# Side-chain swaps in a nanobody against a DUF985 protein

The target is a DUF985 domain-containing protein from Paracoccaceae.

Target sequence: MTPTPEHYIKALNLEPHAEGGWYNRKWREDDGTERGSASAIYYLLEEGQKSAWHRNTFAEMWLWHAGHPLIIETCSDQDGPVSRQTVDQLHPQGFVAKDLWQTARPVSGWTLVTCVVSPGFDVSGWELAPEGWAPSAGLKA

Starting nanobody, numbered sequentially rather than by an antibody scheme: DVQLVESGGGLVQPGGSLRLSCAASESISGIIYLAWYRQGPGEQRELVAVITSGVVTMYADSVKGRFTISRDNAKNMVYLLMSNLRPEDTAVYYCNRTNHEPWGQGTQVTVSS

Structure prediction before any mutation:
């Protein structure tokens, strides 16, 4: 039996994310610092949704759980080049170094992942790209 | 090019409230992301809150539960309602389309007893 996106949204108490998709923070490791040494969220992208282009001052691991394969694209600056990772049932771990621009979208259908970041997440370390921003090399006429 | 002009800052005691306003020179109804940033003394500008055209909001952990971002597309206004203010909230606050040049002059908020 394969749950639907609606099942996960209810079961995991997911809420809309400004970056796109649905999320809920499940864990933060308290190491005595304000942000902690790591934190994790559930993150779900429905068909047609994406994680908008953003970059973080922290490293991130994408852990595939269910649904369809997820494409993660990264670049160091707007001039490219764009690197691409696919995470899925057979290759569930994707990694994004700090300070890289990144975006993600399901290949088709929907995808449920966990996103783990180190150090722990805070919006102060999260930079959402301006509307319409995209790497030049990642856009085809 | 949309200009965003911040206002409503001032001196307030800890625990007090302020509402910051951001007036846009053009319609904001087609702008997906609108945000408030702040820059404290000697610090880099940091994102405080963002609101989407779908009225989805996100906040820095340091202000969650105390600040509320909203937008009024009919009036071309973005607001930041700040309550239970702390000295650490002292900063120049900027309204922006998420790191989009140019930045406005900002509005100073000072929280001091």
């Amino acid at each position: 039996m394969t749950p639907t996106p609606e099942h996960y949204i209810k079961a995991l108490n997911l809420e809309p994310h400004a970056e796109g998709g649905w999320y809920n923070r499940k864990w933060r490791e308290d190491d005595g610092t304000e942000r902690g040494s790591a934190s994790a969220i559930y993150y779900l992208l429905e068909e047609g949704q994406k994680s908008a282009w953003h970059r973080n001052t922290f490293a991130e691991m994408w852990l595939w759980h269910a649904g369809h394969p997820l494409i993660i694209e990264t670049c160091s600056d707007q001039d490219g080049p764009v690197s691409r990772q696919t995470v899925d049932q057979l290759h569930p771990q994707g990694f994004v170094a700090k300070d890289l621009w990144q975006t993600a979208r399901p290949v088709s259908g929907w995808t449920l992942v966990t996103c783990v970041v180190s150090p722990g997440f805070d919006v102060s370390g999260w930079e959402l790209a301006p509307e319409g921003w995209a790497p030049s090399a990642g856009l085809k006429a | 090019d949309v200009q965003l002009v911040e206002s409503g800052g001032g001196l307030v005691q800890p625990g007090g409230s302020l509402r910051l306003s951001c007036a846009a020179s053009e319609s904001i109804s087609g702008i997906i992301y609108l945000a408030w940033y702040r820059q404290g003394p000697g610090e880099q500008r940091e994102l405080v809150a963002v609101i989407t055209s779908g009225v989805v909001t996100m906040y820095a952990d340091s202000v969650k539960g105390r600040f509320t971002i909203s937008r009024d597309n009919a009036k071309n206004m973005v607001y930041l309602l700040m309550s239970n203010l702390r000295p650490e909230d002292t900063a120049v606050y900027y309204c922006n389309r998420t790191n989009h040049e140019p930045w406005g002059q900002g509005t100073q908020v000072t929280v001091s007893s």

All structures and binding effects described here are computed predictions, not measurements.

## CDR2 and CDR1

Trial 1 makes the swap p.Met58Ile in the binder's CDR2, where methionine rests against the target's His17, Ala18, Val123 and Trp126. The variant is predicted to bind worse than the starting design, which remains the current lead. Isoleucine misses His17, and the binder's Val50 loses the target's Trp126. A shorter, branched side chain probably spans this surface less well.

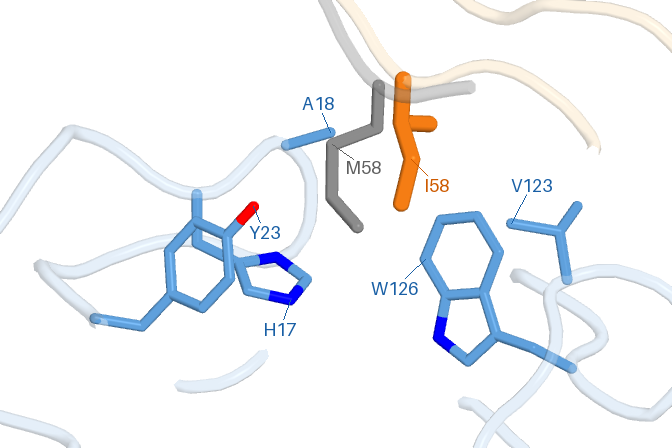
The p.Met58Ile swap near target His17, Ala18, Val123 and Trp126, with the old side chain gray, the new one orange and target residues blue. The close-ups each come from a single predicted structure, whose polar contacts are dashed; the discussion ignores those that don't recur across predictions.

Trial 2 tests p.Tyr33Leu in CDR1. The tyrosine hydrogen-bonds to the backbone of target Ala18 and lies against Leu128. The predicted verdict is much weaker binding. No reliable bound arrangement emerges, perhaps because leucine offers neither a broad ring nor a hydrogen-bond donor.

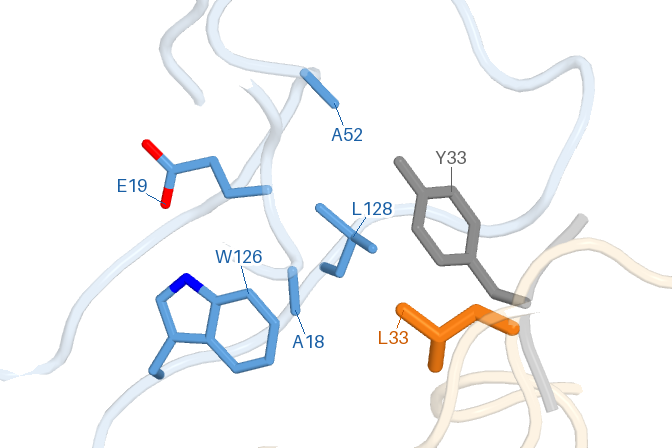
Binder swap p.Tyr33Leu with target Ala18, Trp126 and Leu128.

## CDR3 and the CDR2 loop

Trial 3 combines p.Gly54Asn + p.Asn99Ser. Gly54, in CDR2, has no lasting target contact, while Asn99, in CDR3, touches and hydrogen-bonds to the target's Glu127. Together the swaps improve predicted affinity, and this variant becomes the current lead. Ser99 keeps the Glu127 contacts, adds a hydrogen bond to the target's Leu128 backbone and meets Pro130, although binder Tyr33 loses its hydrogen bond. Asn54 makes no lasting contact. The smaller serine may fit more closely, but neither swap is tested alone.

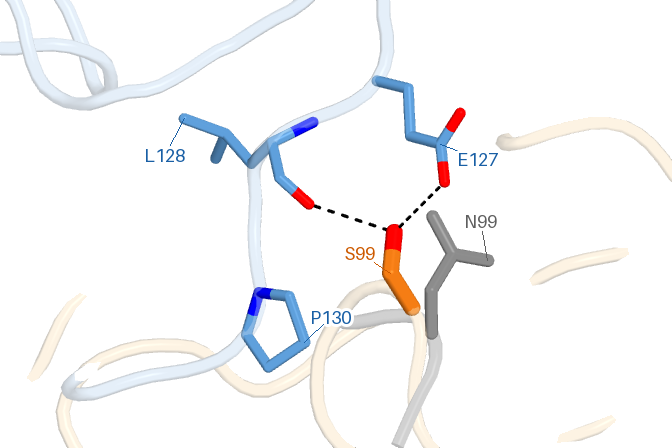
Binder swap p.Asn99Ser with target Glu127, Leu128 and Pro130.

Trial 4 introduces p.Thr52Tyr + p.Met58Arg. Thr52 sits against target Ala18, and Met58 here touches His17, Ala18, Phe121 and Trp126. Predicted affinity falls sharply. The variant has no dependable placement on the target. A bulky ring at 52 or a charge against the largely nonpolar surface at 58 could each be responsible.

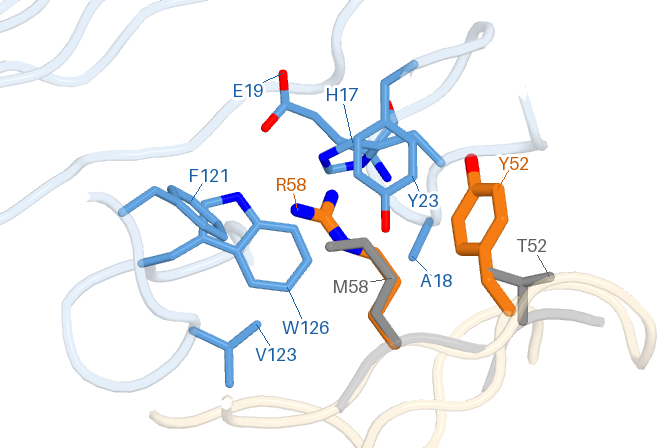
Swaps p.Thr52Tyr + p.Met58Arg, with the variant laid onto the earlier design's pose, near target His17, Ala18, Phe121 and Trp126.

Trial 5 applies p.Thr98Met + p.Ser99Met to CDR3. Thr98 touches target Leu128, and Ser99 contacts Glu127, Leu128 and Pro130. The modelled interaction suffers. Met98 still meets Leu128, but Met99 holds no lasting contact. Losing serine's hydrogen bonds is a plausible cause, though the two swaps cannot be separated.

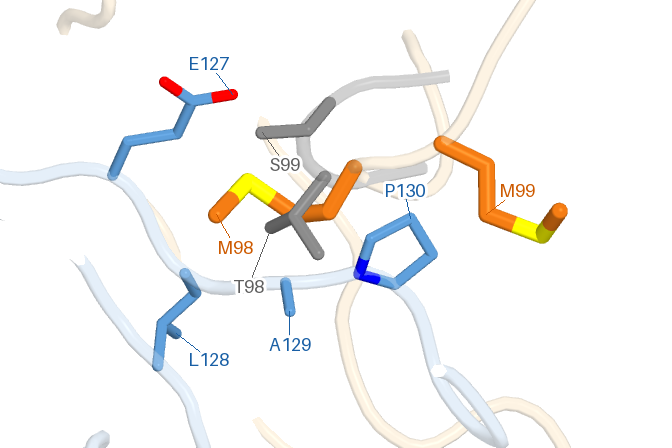
Binder swaps p.Thr98Met + p.Ser99Met with target Glu127, Leu128 and Pro130.

Trial 6 pairs p.Gly30Ser + p.Val56Arg. Gly30, in CDR1, only grazes target Glu131, whereas Val56, in CDR2, covers Pro16, His17 and Ala18. The pair is expected to make the binder far less potent than the current lead. Ser30 remains peripheral. Arg56 hydrogen-bonds to the target backbone at His17 and Gly21 but leaves Ala18. Binder Thr98 also loses target Leu128, while Leu47 gains Val123. The new polar bonds may be a poor exchange for valine's compact fit, although Ser30 could contribute.

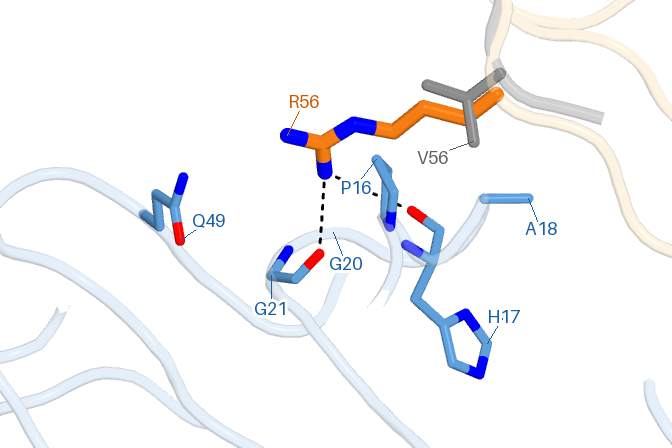
Binder swap p.Val56Arg with target Pro16, His17, Ala18 and Gly21.

Trial 7 makes p.Val56Pro, replacing the same valine over target Pro16, His17 and Ala18. This variant is predicted to bind worse. Proline retains only Pro16, and binder Met58 loses target Phe121. Gains elsewhere, including Tyr33's restored hydrogen bond to target Ala18, apparently do not compensate. Proline's ring may cover the patch poorly or constrain the backbone.

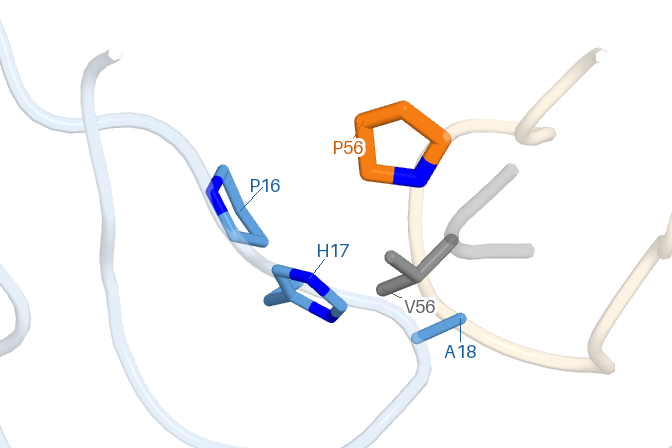
Binder swap p.Val56Pro with target Pro16, His17 and Ala18.

## Around target Ala18, Leu128 and Val123

Trial 8 tests p.Tyr33Trp. In the current lead, the tyrosine's only steady partner is target Leu128. The computed verdict is improved binding, and the swap is carried forward. Tryptophan hydrogen-bonds to the target's Ala18 backbone and lies against Ala52, Leu128 and Glu131. Binder Leu47 also gains target Val123, and Thr98 bonds to the Ala129 backbone. The larger ring, with its NH donor, seems to bridge separate stretches of the target, which would also account for leucine's poor showing.

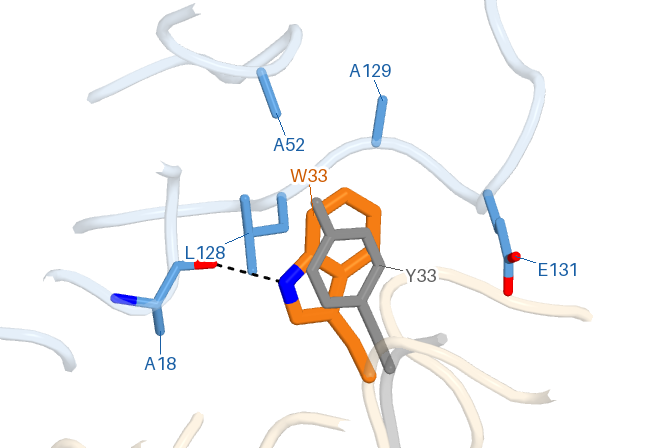
Binder swap p.Tyr33Trp with target Ala18, Ala52, Leu128 and Glu131.

Trial 9 combines p.Thr52Val + p.Ser99Tyr. Thr52 touches target Ala18, while Ser99 hydrogen-bonds to Glu127 and the Leu128 backbone and meets Pro130. These swaps severely compromise predicted affinity. Val52 keeps Ala18, but Tyr99 merely leans on Glu127, and binder Leu47 and Met58 both lose target Trp126. Tyrosine may be too large to reproduce serine's bonds, but this trial cannot assign the loss to either swap.

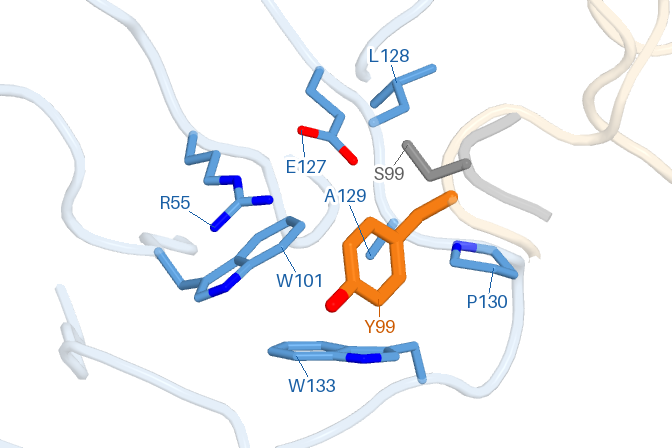
Binder swap p.Ser99Tyr with target Glu127, Leu128 and Pro130.

Trial 10 makes the single swap p.Thr52Ile at the contact with target Ala18. Predicted affinity is much worse. No convincing complex is obtained, suggesting that the position tolerates extra bulk or the loss of its hydroxyl poorly.

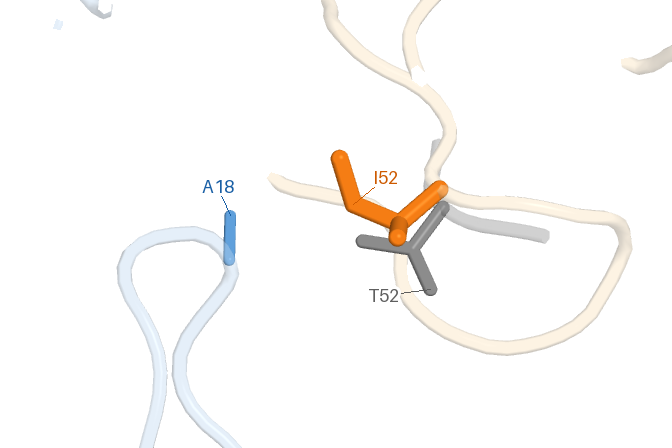
Binder swap p.Thr52Ile with target Ala18.

Trial 11 introduces p.Tyr59Lys in CDR2, where tyrosine just brushes target Val123. The modelled interaction is essentially unaffected, and the current lead stays. Lysine makes equally little contact, which probably explains why such different chemistry is tolerated.

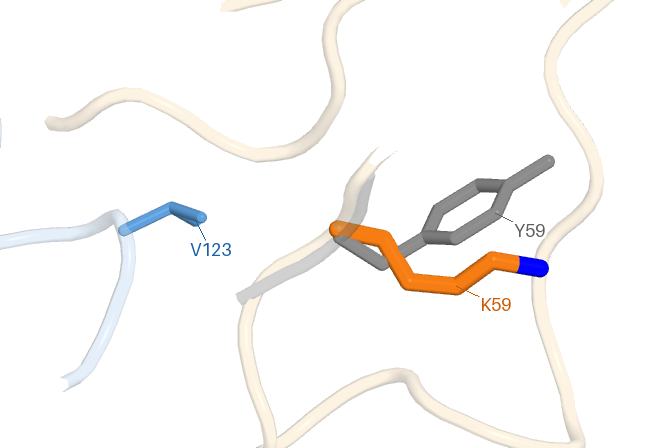
Binder swap p.Tyr59Lys with target Val123.

Trial 12 pairs p.Thr52Ala + p.Met58Leu. Thr52 meets target Ala18, and Met58 reaches His17, Ala18, Phe121, Val123 and Trp126. The pair is expected to leave the binder less potent. Ala52 has no lasting contact, and Leu58 keeps only Val123 and Trp126. Binder Leu47 loses target Val123, and Thr98 loses its bond to Ala129. Both swaps withdraw from Ala18, so either may contribute.

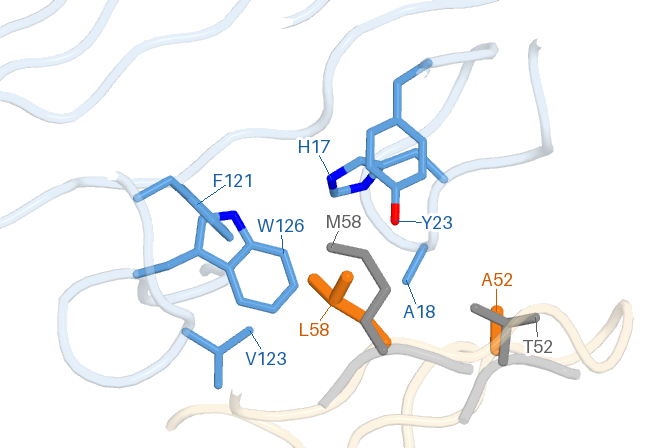
Binder swaps p.Thr52Ala + p.Met58Leu with target His17, Ala18, Phe121, Val123 and Trp126.

## Target Glu131 and the Pro16–Ala18 stretch

Trial 13 tests p.Ile32Lys in CDR1. Isoleucine touches target Glu131 and hydrogen-bonds to it through the binder's backbone. The variant is predicted to bind about as well, and the swap is not kept. Lysine preserves both contacts but forms no salt bridge. A bond made by the backbone probably depends little on the side chain.

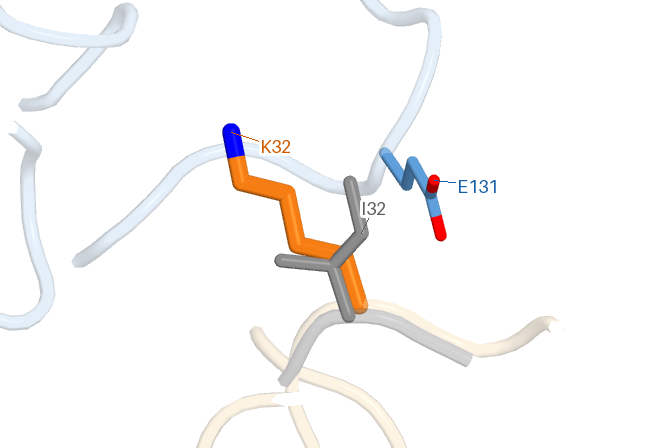
Binder swap p.Ile32Lys with target Glu131.

Trial 14 makes p.Thr52Val on its own, again at the contact with target Ala18. The predicted verdict is much worse binding. Valine still touches Ala18, while binder Met58 loses target Trp126, so this swap could account for trial 9 without Tyr99. Valine and threonine are similar in shape, which points to a role for the hydroxyl, perhaps in organizing CDR2. The contacts do not establish this, and the pair containing alanine, which also lacks a hydroxyl, costs less.

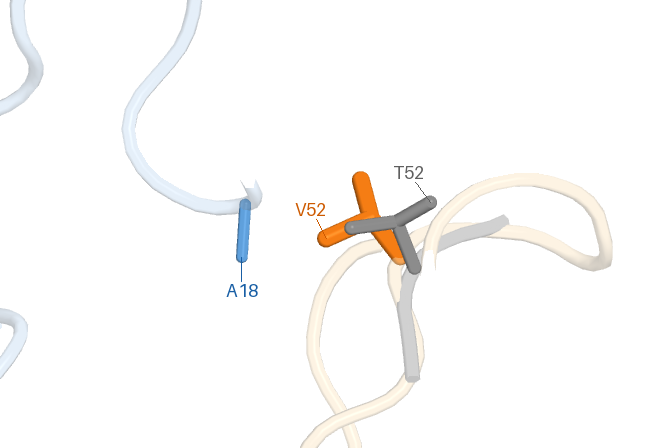
Binder swap p.Thr52Val with target Ala18.

Trial 15 combines p.Val55Ala + p.His100Arg, in CDR2 and CDR3 respectively. Neither original residue holds a steady target contact. Predicted affinity improves, making this variant the current lead. Ala55 adds no lasting contact, but Arg100 lies against target Pro130 and hydrogen-bonds to the Glu131 backbone. Binder Ser99 gives up its contacts with target Leu128 and Pro130. Arginine's reach is a likely source of the gain, although it is not tested without Ala55.

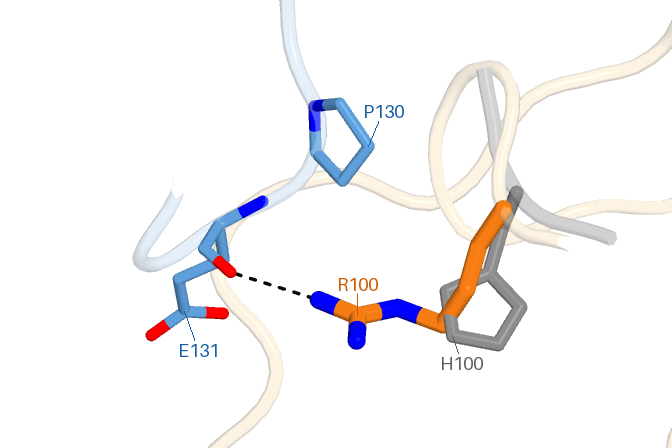
Binder swap p.His100Arg with target Pro130 and Glu131.

Trial 16 applies p.Ile32Lys + p.Val56Pro. Ile32 contacts target Glu131, and Val56 covers Pro16, His17 and Ala18. Predicted affinity worsens. Lys32 preserves the Glu131 contacts, while Pro56 again touches only Pro16. Given their separate results in trials 7 and 13, proline is the probable cause.

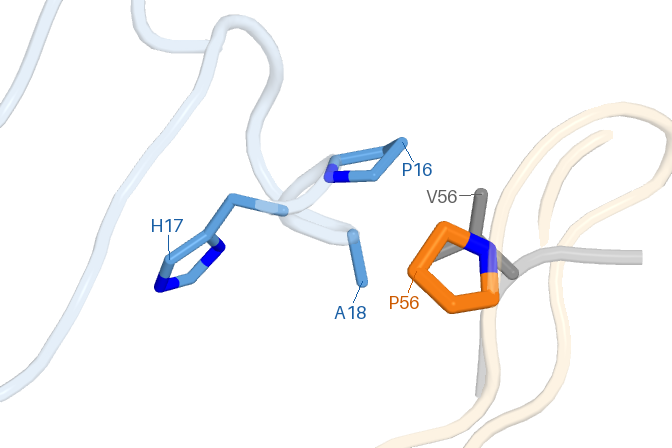
Binder swap p.Val56Pro with target Pro16, His17 and Ala18.

## What the target asks of a binder

The best design comes from trial 15 and carries p.Tyr33Trp + p.Gly54Asn + p.Val55Ala + p.Asn99Ser + p.His100Arg. It is predicted to bind far better than the starting nanobody, with a confidently modelled interface.

Best design: DVQLVESGGGLVQPGGSLRLSCAASESISGIIWLAWYRQGPGEQRELVAVITSNAVTMYADSVKGRFTISRDNAKNMVYLLMSNLRPEDTAVYYCNRTSREPWGQGTQVTVSS

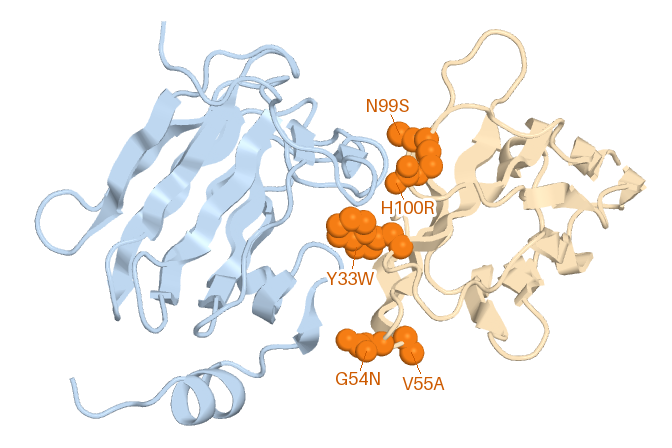
The whole final complex, with the target pale blue, the binder pale orange and side chains that differ from the start as orange spheres.

The predictions favor a large aromatic hydrogen-bond donor at binder position 33, with tryptophan linking the target's Ala18 and Leu128. In CDR2 they favor threonine at 52, compact valine at 56 and flexible methionine at 58. All three meet target Ala18, and Met58 extends to Val123 and Trp126, a nonpolar surface shared with binder Leu47.

Along the target's Glu127–Glu131 stretch, the predictions favor polar partners: Thr98, small Ser99 and long Arg100, though the evidence comes from paired swaps. Binder Arg97 and Asp61 form salt bridges with target Glu131 and Arg28 respectively, but neither is varied. Binder positions 32 and 59 accept lysine without predicted benefit.

The swaps to avoid, on these predictions, are leucine at 33, valine or isoleucine at 52, proline at 56 and isoleucine at 58. Arginine at 56 or 58, leucine at 58 and bulky residues at 99 also look unfavorable, although each appears only alongside another swap.